Engineer: A histidine stands amid leucine, phenylalanine and valine on a helical face of our target, a 3',5'-cyclic-nucleotide phosphodiesterase from Gammaproteobacteria. The binder is a 73-residue minibinder with two helices.

The target sequence is: MSQVTADALTAQVVAEYLYEHPDFFQHHPHLVERLALPTQTGAVSLAHVQLARQRQRIDSLEEEITALMSLAANNDRTFHEFMDLQEQILKCSSLQAVLHAIEAKARELNLRAYVRLLQRHDEKYGLASEDWQRFATNHFNGKSAYLGRLRQADRQRLLGDRPAPEMGSYVVLPLQRQAPLGILAFASEDGGHFQPSMDTLFLRHLALVLAHLIETLPWQSHDEERRTHPAS

The starting binder is: MEELIRLIMAAFGRYQVADQNHHHTREALAQLRLAGGDEQEIRDLEELIREFAREMRDIRREIEELMARQERA

This is the structural model for those sequences.
């Protein structure tokens, strides 16, 4: 009686152990040679059973990843607003208009936006090359984005004298093409809003679009130049 | 470059639709289970959820490939 129950529990323990030690058979190759892999009609081989279970596990993990990346459950309005922003900035005729649109959309979402460019030298949009290099070395280090809180020194160097939440959370994206161009950042007063596990695919695309526009748009349009420098 | 951006934006739109369908189907499944629903209907919704999840994964891969092309352009 207890032998049958113990055998079932032992099989489950073995299965859990093998699940937790995926390299087990690499260290026990003689066991692999003993595994039954029959081609008999009506027999299910161990390899087919393992492939089916690995596929089911992969499907389950992909479902968990999909649920974590779902915008409808958590941030549907935010995604929709950033989609609208991308469409809007592609229609702008000046970089200045693009940056104003980004800042305005961030305000609608209760966020602060910061665009800091190596090619600019003004207080609001300029970024010193050494400040960029320091942040990239310390926080990007091969990553496509930084997510989390920023220390005061990093906020001061990266964002300048602009207001930045002390207890907030940040996403910082490099702007680059052939060479670095600067950074795009968003800040939330909520310290848990931008978490390191957050999917950044959409924001990385926004950064790519902005990097393209930085290289292709004038700072001011011809119409904007005429307003500031009328011919008569 | 503008054509790649348009393709990526369209793919994000398709991703959003698939995401909404995935979410709504998960909600429908949850309600069906609470009501003690038919096992065949439950299996049908579970398969549909997996199909939308596959669609989202495939669209995401498409976006990543297009973004890689955009970076090289």
């Amino acid at each position: 009686m207890s032998q049958v129950t113990a055998d079932a529990l032992t099989a489950q323990v073995v299965a859990e152990y093998l699940y937790e030690h995926p390299d087990f058979f690499q260290h026990h190759p003689h066991l692999v040679e003993r595994l039954a892999l029959p081609t008999q009609t009506g027999a299910v081989s161990l390899a087919h059973v393992q492939l089916a279970r690995q596929r089911q596990r992969i499907d389950s993990l992909e479902e968990e990843i999909t649920a974590l990346m779902s915008l409808a459950a958590n941030n549907d309005r935010t995604f929709h607003e950033f989609m609208d922003l991308q469409e809007q900035i592609l229609k702008c005729s000046s970089l200045q208009a693009v940056l104003h649109a980004i800042e305005a959309k961030a305000r609608e979402l209760n966020l602060r936006a910061y665009v800091r460019l190596l090619q600019r030298h003004d207080e609001k949009y300029g970024l010193a090359s050494e400040d960029w290099q320091r942040f990239a070395t310390n926080h990007f280090n091969g990553k496509s984005a930084y997510l989390g809180r920023l220390r005061q020194a990093d906020r001061q160097r990266l964002l300048g004298d602009r207001p930045a939440p002390e207890m907030g959370s940040y996403v910082v994206l490099p702007l680059q093409r052939q060479a670095p161009l600067g950074i795009l950042a968003f800040a939330s007063e909520d310290g848990g809003h931008f978490q390191p596990s957050m999917d950044t695919l959409f924001l990385r695309h926004l950064a790519l679009v902005l990097a393209h526009l930085i290289e292709t748009l004038p700072w001011q349009s011809h119409d904007e130049e005429r307003r500031t420098h009328p011919a008569s | 470059m503008e054509e790649l951006i348009r393709l990526i934006m369209a793919a994000f739109g398709r991703y959003q639709v698939a995401d909404q369908n995935h979410h709504h189907t998960r909600e429908a499944l949850a309600q069906l289970r609470l009501a003690g629903g038919d096992e065949q209907e439950i299996r049908d919704l579970e398969e549909l959820i997996r199909e939308f999840a596959r669609e989202m994964r495939d669209i995401r891969r498409e976006i990543e490939e297009l973004m890689a092309r955009q970076e090289r352009a």

Analyst: All the structures and binding outcomes we discuss come from computation, and none is a measurement.

Engineer: Would changing the binder's glutamine 16 to leucine be a step backward?

Analyst: Yes, predicted binding worsens greatly. Gln16, in the first helix, lies against the target's Phe79 and hydrogen bonds to its His80. Leucine cannot make that bond, but the variant has no reliable modelled placement, so the cause is uncertain. The starting design remains the incumbent, our best so far.

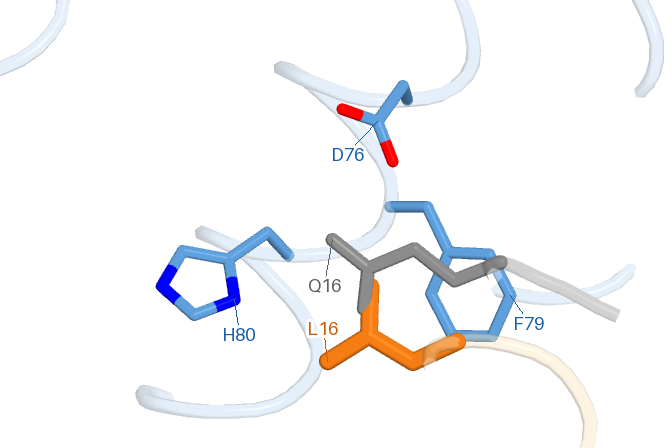
Glutamine 16 to leucine, with the old side chain gray, the new one orange, and target Asp76, Phe79 and His80 blue. Here and below, any dashes link polar atoms that lie close in one sampled model; the description keeps to bonds found in a majority of the models.

Engineer: Is arginine 60 to glutamine deleterious to binding?

Analyst: Yes, it is predicted to be deleterious. Arg60, in the second helix, forms a salt bridge with target Asp199 and touches Met69 and Leu201. With glutamine, the binder sits differently and this residue only grazes target Leu208. The positive charge may help position the helix, so arginine stays.

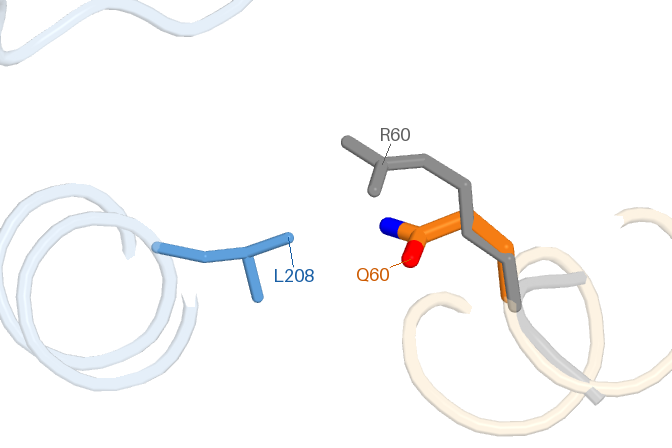
Arginine 60 to glutamine near target Leu208, with the old binder overlaid on the new pose.

Engineer: Do phenylalanine 12 to glutamine and histidine 22 to arginine, together, do anything to binding?

Analyst: Yes, they weaken it in the model. Phe12 nestles among target Phe79, Met83, Leu201, Phe202 and His205. Glutamine adds a hydrogen bond to target Gln86 but gives up Phe79 and Leu201, while Arg22 loses the histidine's contact with target Thr66. Neither substitution can be blamed alone, and both are dropped.

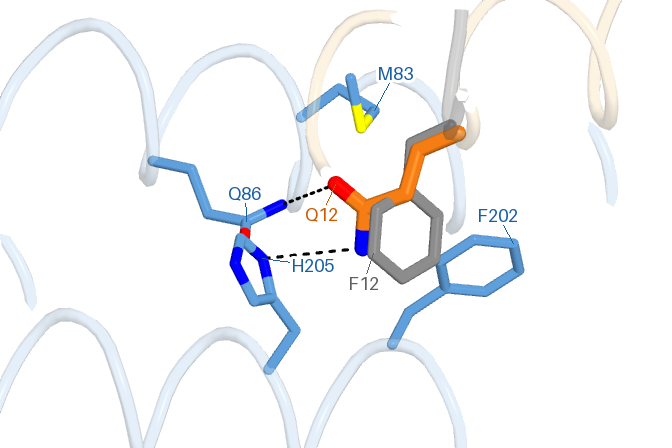
Phenylalanine 12 to glutamine, overlaid on the new pose, with target Met83, Gln86, Phe202 and His205.

Engineer: Is binding lower or higher after methionine 67 to leucine?

Analyst: Much lower, by prediction, so methionine stays. From the second helix, both side chains meet target Leu201, Arg204, His205 and Leu208, so the local contacts don't explain the drop. Elsewhere, binder Ile5 loses target Leu90. Perhaps branched leucine seats the helices less well than flexible methionine.

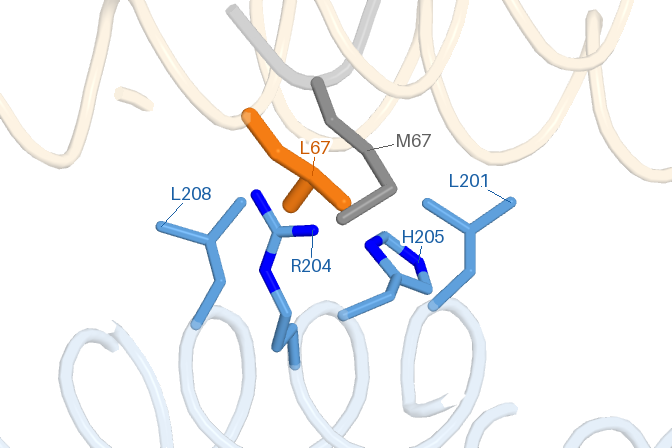
Methionine 67 to leucine beside target Leu201, Arg204, His205 and Leu208.

Engineer: Does glutamine 16 to histidine weaken the interaction?

Analyst: No, the modelled interaction tightens, making this the incumbent. Histidine keeps target Phe79 and trades the hydrogen bond with His80 for one with Asp76, which binder Gln20 now also bonds to. A flat, polar ring plausibly suits a spot between an aromatic residue and an acid.

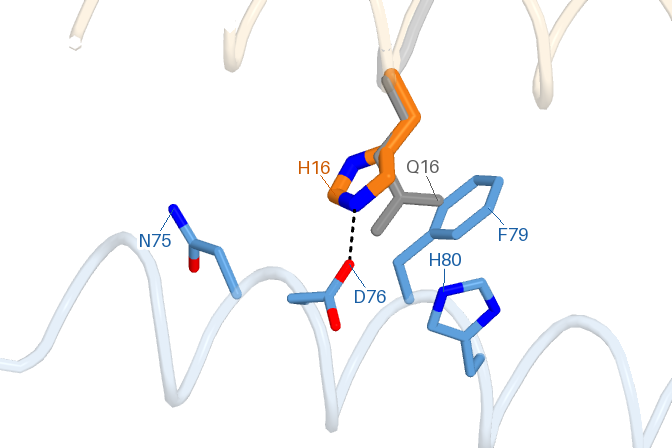
Glutamine 16 to histidine, overlaid on the new pose, with target Asn75, Asp76, Phe79 and His80.

Engineer: Would histidine 16 to isoleucine set this binder back?

Analyst: Yes, computed binding falls sharply, and His16 stays. Its contacts with target Asp76 and Phe79 give way to a complex with no dependable arrangement. Together with the leucine trial, this suggests that aliphatic side chains suit this partly polar spot poorly.

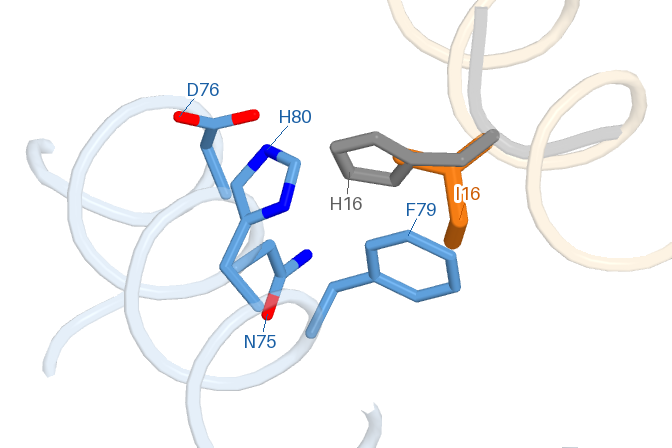
Histidine 16 to isoleucine, overlaid on the earlier pose, with target Asn75, Asp76, Phe79 and His80.

Engineer: Is arginine 60 to proline harmful to binding?

Analyst: Yes, severely so in the prediction. The bridge to target Asp199 and the contact with Leu201 vanish, and the binder adopts another pose. Proline also lacks the backbone hydrogen a helix needs, which may explain why it costs more than glutamine does. The incumbent holds.

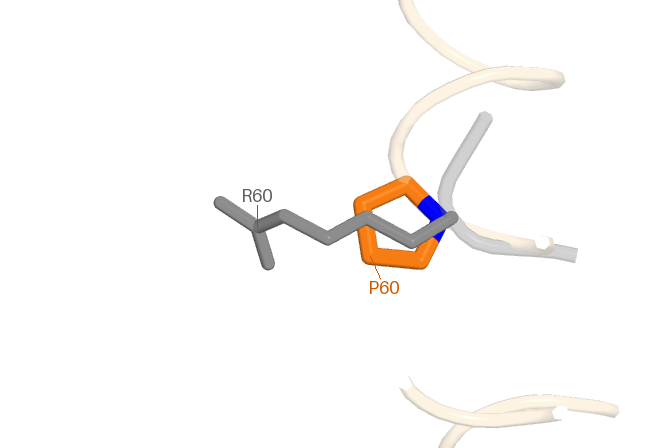
Arginine 60 to proline, overlaid on the new pose, with no target residue near enough to draw.

Engineer: Does phenylalanine 12 to histidine affect binding at all?

Analyst: Not really, it is predicted to be neutral. Histidine retains target Leu201 and Phe202 but loses Phe79 and His205, while binder Arg26 and Glu27 pick up target Leu68. Another ring may be adequate here, or the new contacts may compensate. Phe12 is retained.

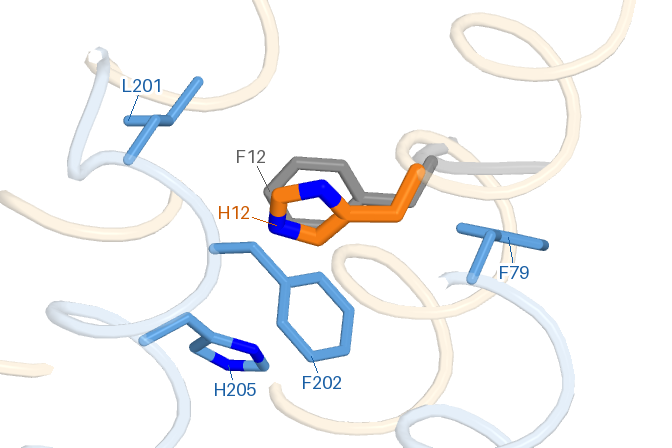
Phenylalanine 12 to histidine among target Phe79, Leu201, Phe202 and His205.

Engineer: Is binding lower or higher with phenylalanine 12 to leucine plus histidine 16 to valine?

Analyst: Far lower, as modelled, and neither is kept. Leu12 holds target Leu201, Phe202 and His205 but not Phe79. Val16 touches target Phe79 and Phe202 without bonding to Asp76, and the binder shifts. That fits the other aliphatic results at position 16, though this trial cannot separate the substitutions.

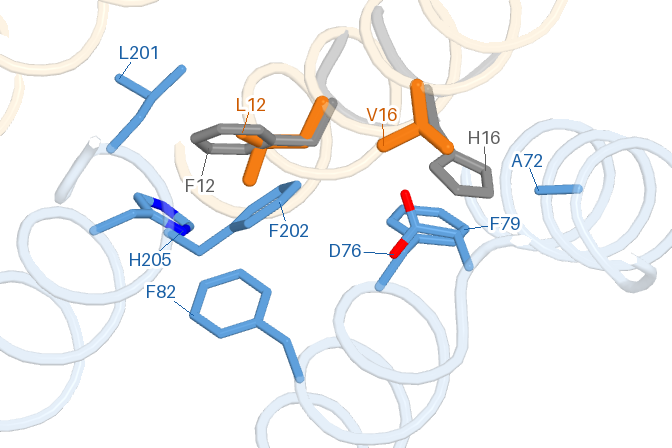
Phenylalanine 12 to leucine and histidine 16 to valine, overlaid on the new pose, with target residues including Asp76, Phe79, Leu201 and Phe202.

Engineer: Does glutamine 70 to methionine loosen the interaction?

Analyst: No, it is expected to tighten, and Met70 joins the incumbent. Near the end of the second helix, glutamine hydrogen bonds to target His205 and touches Leu208. Methionine lies along both and reaches Val209, while the backbone bond to target Arg177 persists. Covering more nonpolar surface may help in this design.

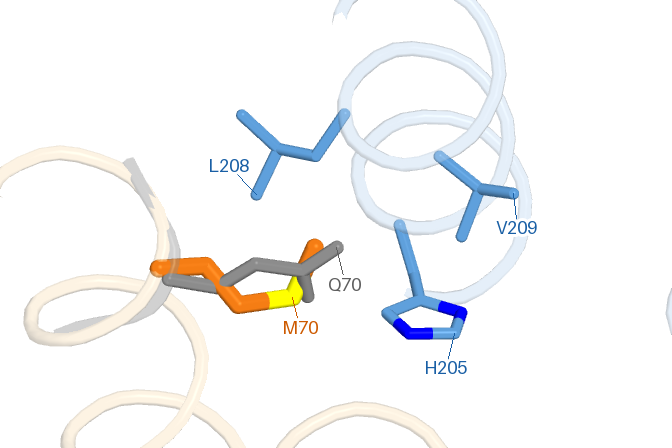
Glutamine 70 to methionine, overlaid on the new pose, with target His205, Leu208 and Val209.

Engineer: Would glutamate 27 to isoleucine be a step backward?

Analyst: No, a predicted step forward, and it is carried on. Glu27, in the first helix, has no lasting target partner, whereas isoleucine rests against target Leu68 and Met69, a likely better match for those greasy side chains. The binder also shifts, its Asp19 bonding to target Asn75 and its Gln20 moving from target Asp76 to the backbone of Ala72.

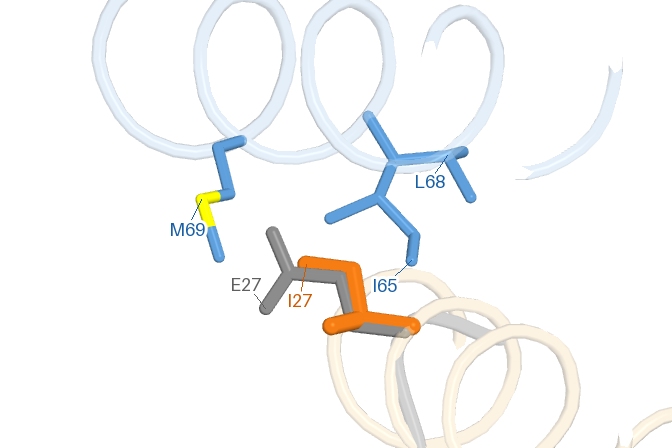
Glutamate 27 to isoleucine, overlaid on the new pose, with target Ile65, Leu68 and Met69.

Engineer: Is histidine 23 to isoleucine, combined with glutamine 31 to arginine, deleterious?

Analyst: No, the pair is computed to be advantageous, and both enter the incumbent. Ile23 keeps the histidine's contacts with target Leu71 and Ala72 and adds Leu68. Position 31 touches target Ile65 before and after. A broader hydrophobic patch is a plausible reason, but neither substitution is tried alone.

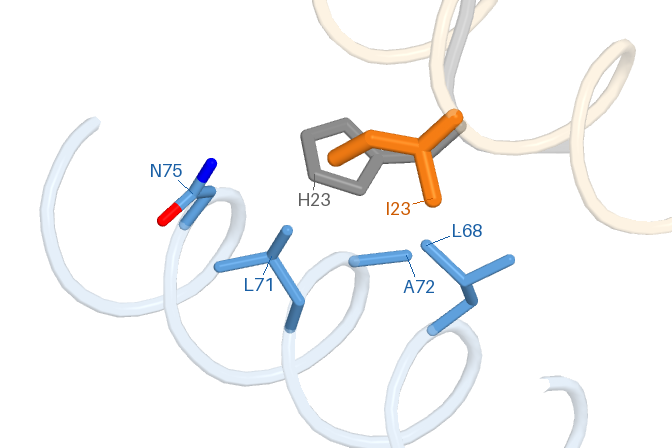
Histidine 23 to isoleucine beside target Leu68, Leu71, Ala72 and Asn75.

Engineer: Does glutamate 71 to arginine do anything to binding?

Analyst: Not really, the prediction is neutral, so Glu71 stays. Either residue leans on target Leu208 from the end of the second helix, suggesting that the sign of the charge matters little there.

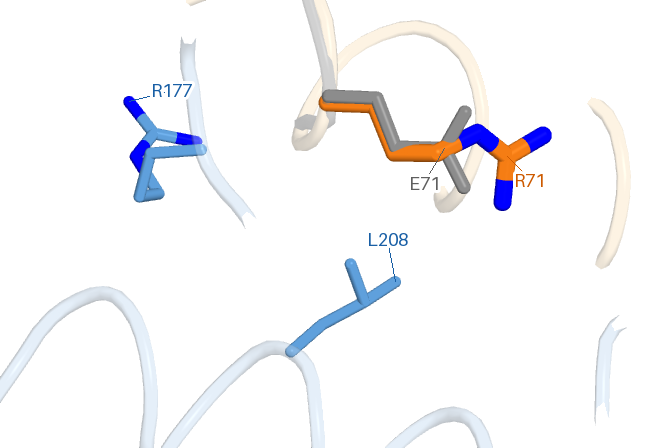
Glutamate 71 to arginine near target Arg177 and Leu208.

Engineer: Is binding lower or higher after leucine 34 to asparagine?

Analyst: Neither, it is modelled as essentially the same. Leu34 meets target Ile58, Leu61 and Glu62, while asparagine keeps only Leu61. This far end of the first helix seems to contribute little despite its contacts. The incumbent is unchanged.

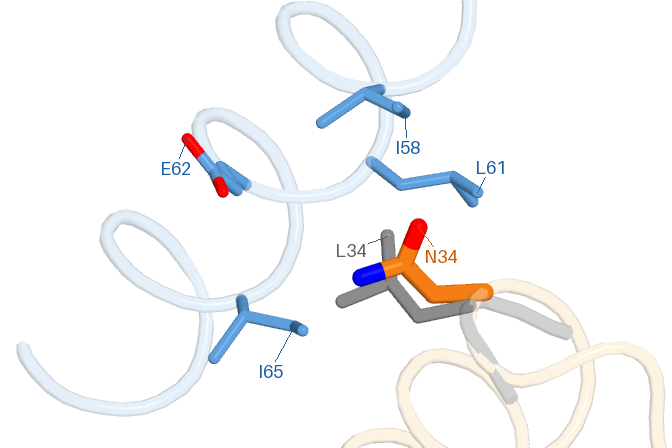
Leucine 34 to asparagine beside target Ile58, Leu61, Glu62 and Ile65.

Engineer: Does returning methionine 70 to glutamine weaken the interaction?

Analyst: No, the predicted interaction is essentially unaffected. Glutamine loses target His205, Leu208 and Val209 but keeps the backbone bond to Arg177, and binder Met9 regains target Glu87. Met70 stays, though its earlier advantage apparently depends on the surrounding design.

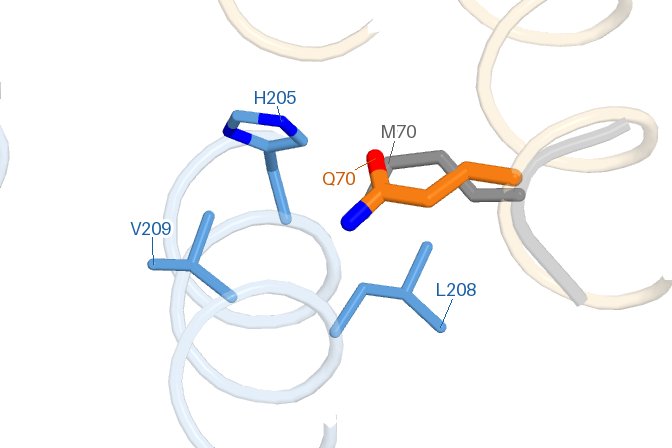
Methionine 70 to glutamine beside target His205, Leu208 and Val209.

Engineer: Would glutamate 64 to arginine be a step backward?

Analyst: No, more like standing still in the model. Glu64, in the second helix, touches target Leu201 and forms a salt bridge with Arg204, whereas arginine merely brushes Leu201. That bridge appears dispensable, although the incumbent keeps it.

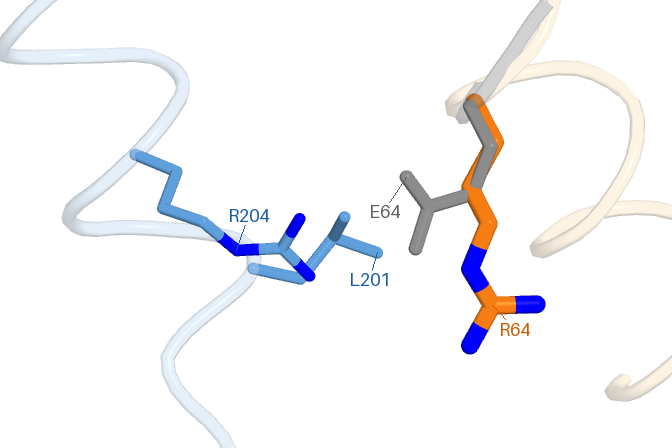
Glutamate 64 to arginine near target Leu201 and Arg204.

Engineer: Is histidine 16 to phenylalanine, together with arginine 60 to lysine, deleterious?

Analyst: No, the pair is predicted to be neutral and is not adopted. Phe16 loses the hydrogen bond but lies against target Asp76, Phe79 and His80. Lys60 preserves the bridge to target Asp199 and contact with Leu201, without arginine's close approach to the like-charged Arg204. A ring may suffice at 16 and a positive charge at 60, though one substitution could be offsetting the other.

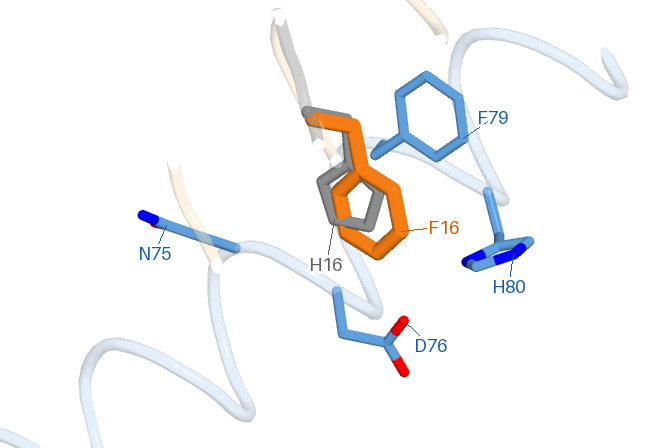
Histidine 16 to phenylalanine among target Asn75, Asp76, Phe79 and His80.

Engineer: Which design ranks best overall?

Analyst: The incumbent carrying His16, Ile23, Ile27, Arg31 and Met70. It is predicted to bind far better than the start, with a confidently modelled interface.

Its sequence is: MEELIRLIMAAFGRYHVADQNHIHTRIALARLRLAGGDEQEIRDLEELIREFAREMRDIRREIEELMARMERA

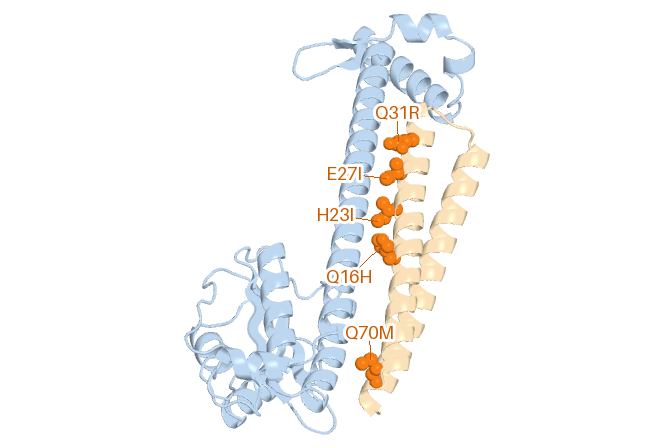
The final complex, with the target pale blue, the binder pale orange, and side chains that differ from the start as orange spheres.

Engineer: What does this target want from a binder?

Analyst: On the first helix, the predictions favor a ring at 12 against target Leu201 and Phe202, and histidine at 16 beside target Asp76 and Phe79. They also favor hydrophobic cover around target Leu68, from Ile27 and perhaps Ile23, whose gain comes paired with Arg31. On the second helix, they favor a positive charge at 60 facing target Asp199, and methionine at 67 against target His205 and its neighbors. Methionine at 70 helps in only one setting, while 34, 64 and 71 tolerate the substitutions tried. They argue against aliphatic side chains at 16, glutamine or proline at 60, and even the seemingly conservative leucine at 67.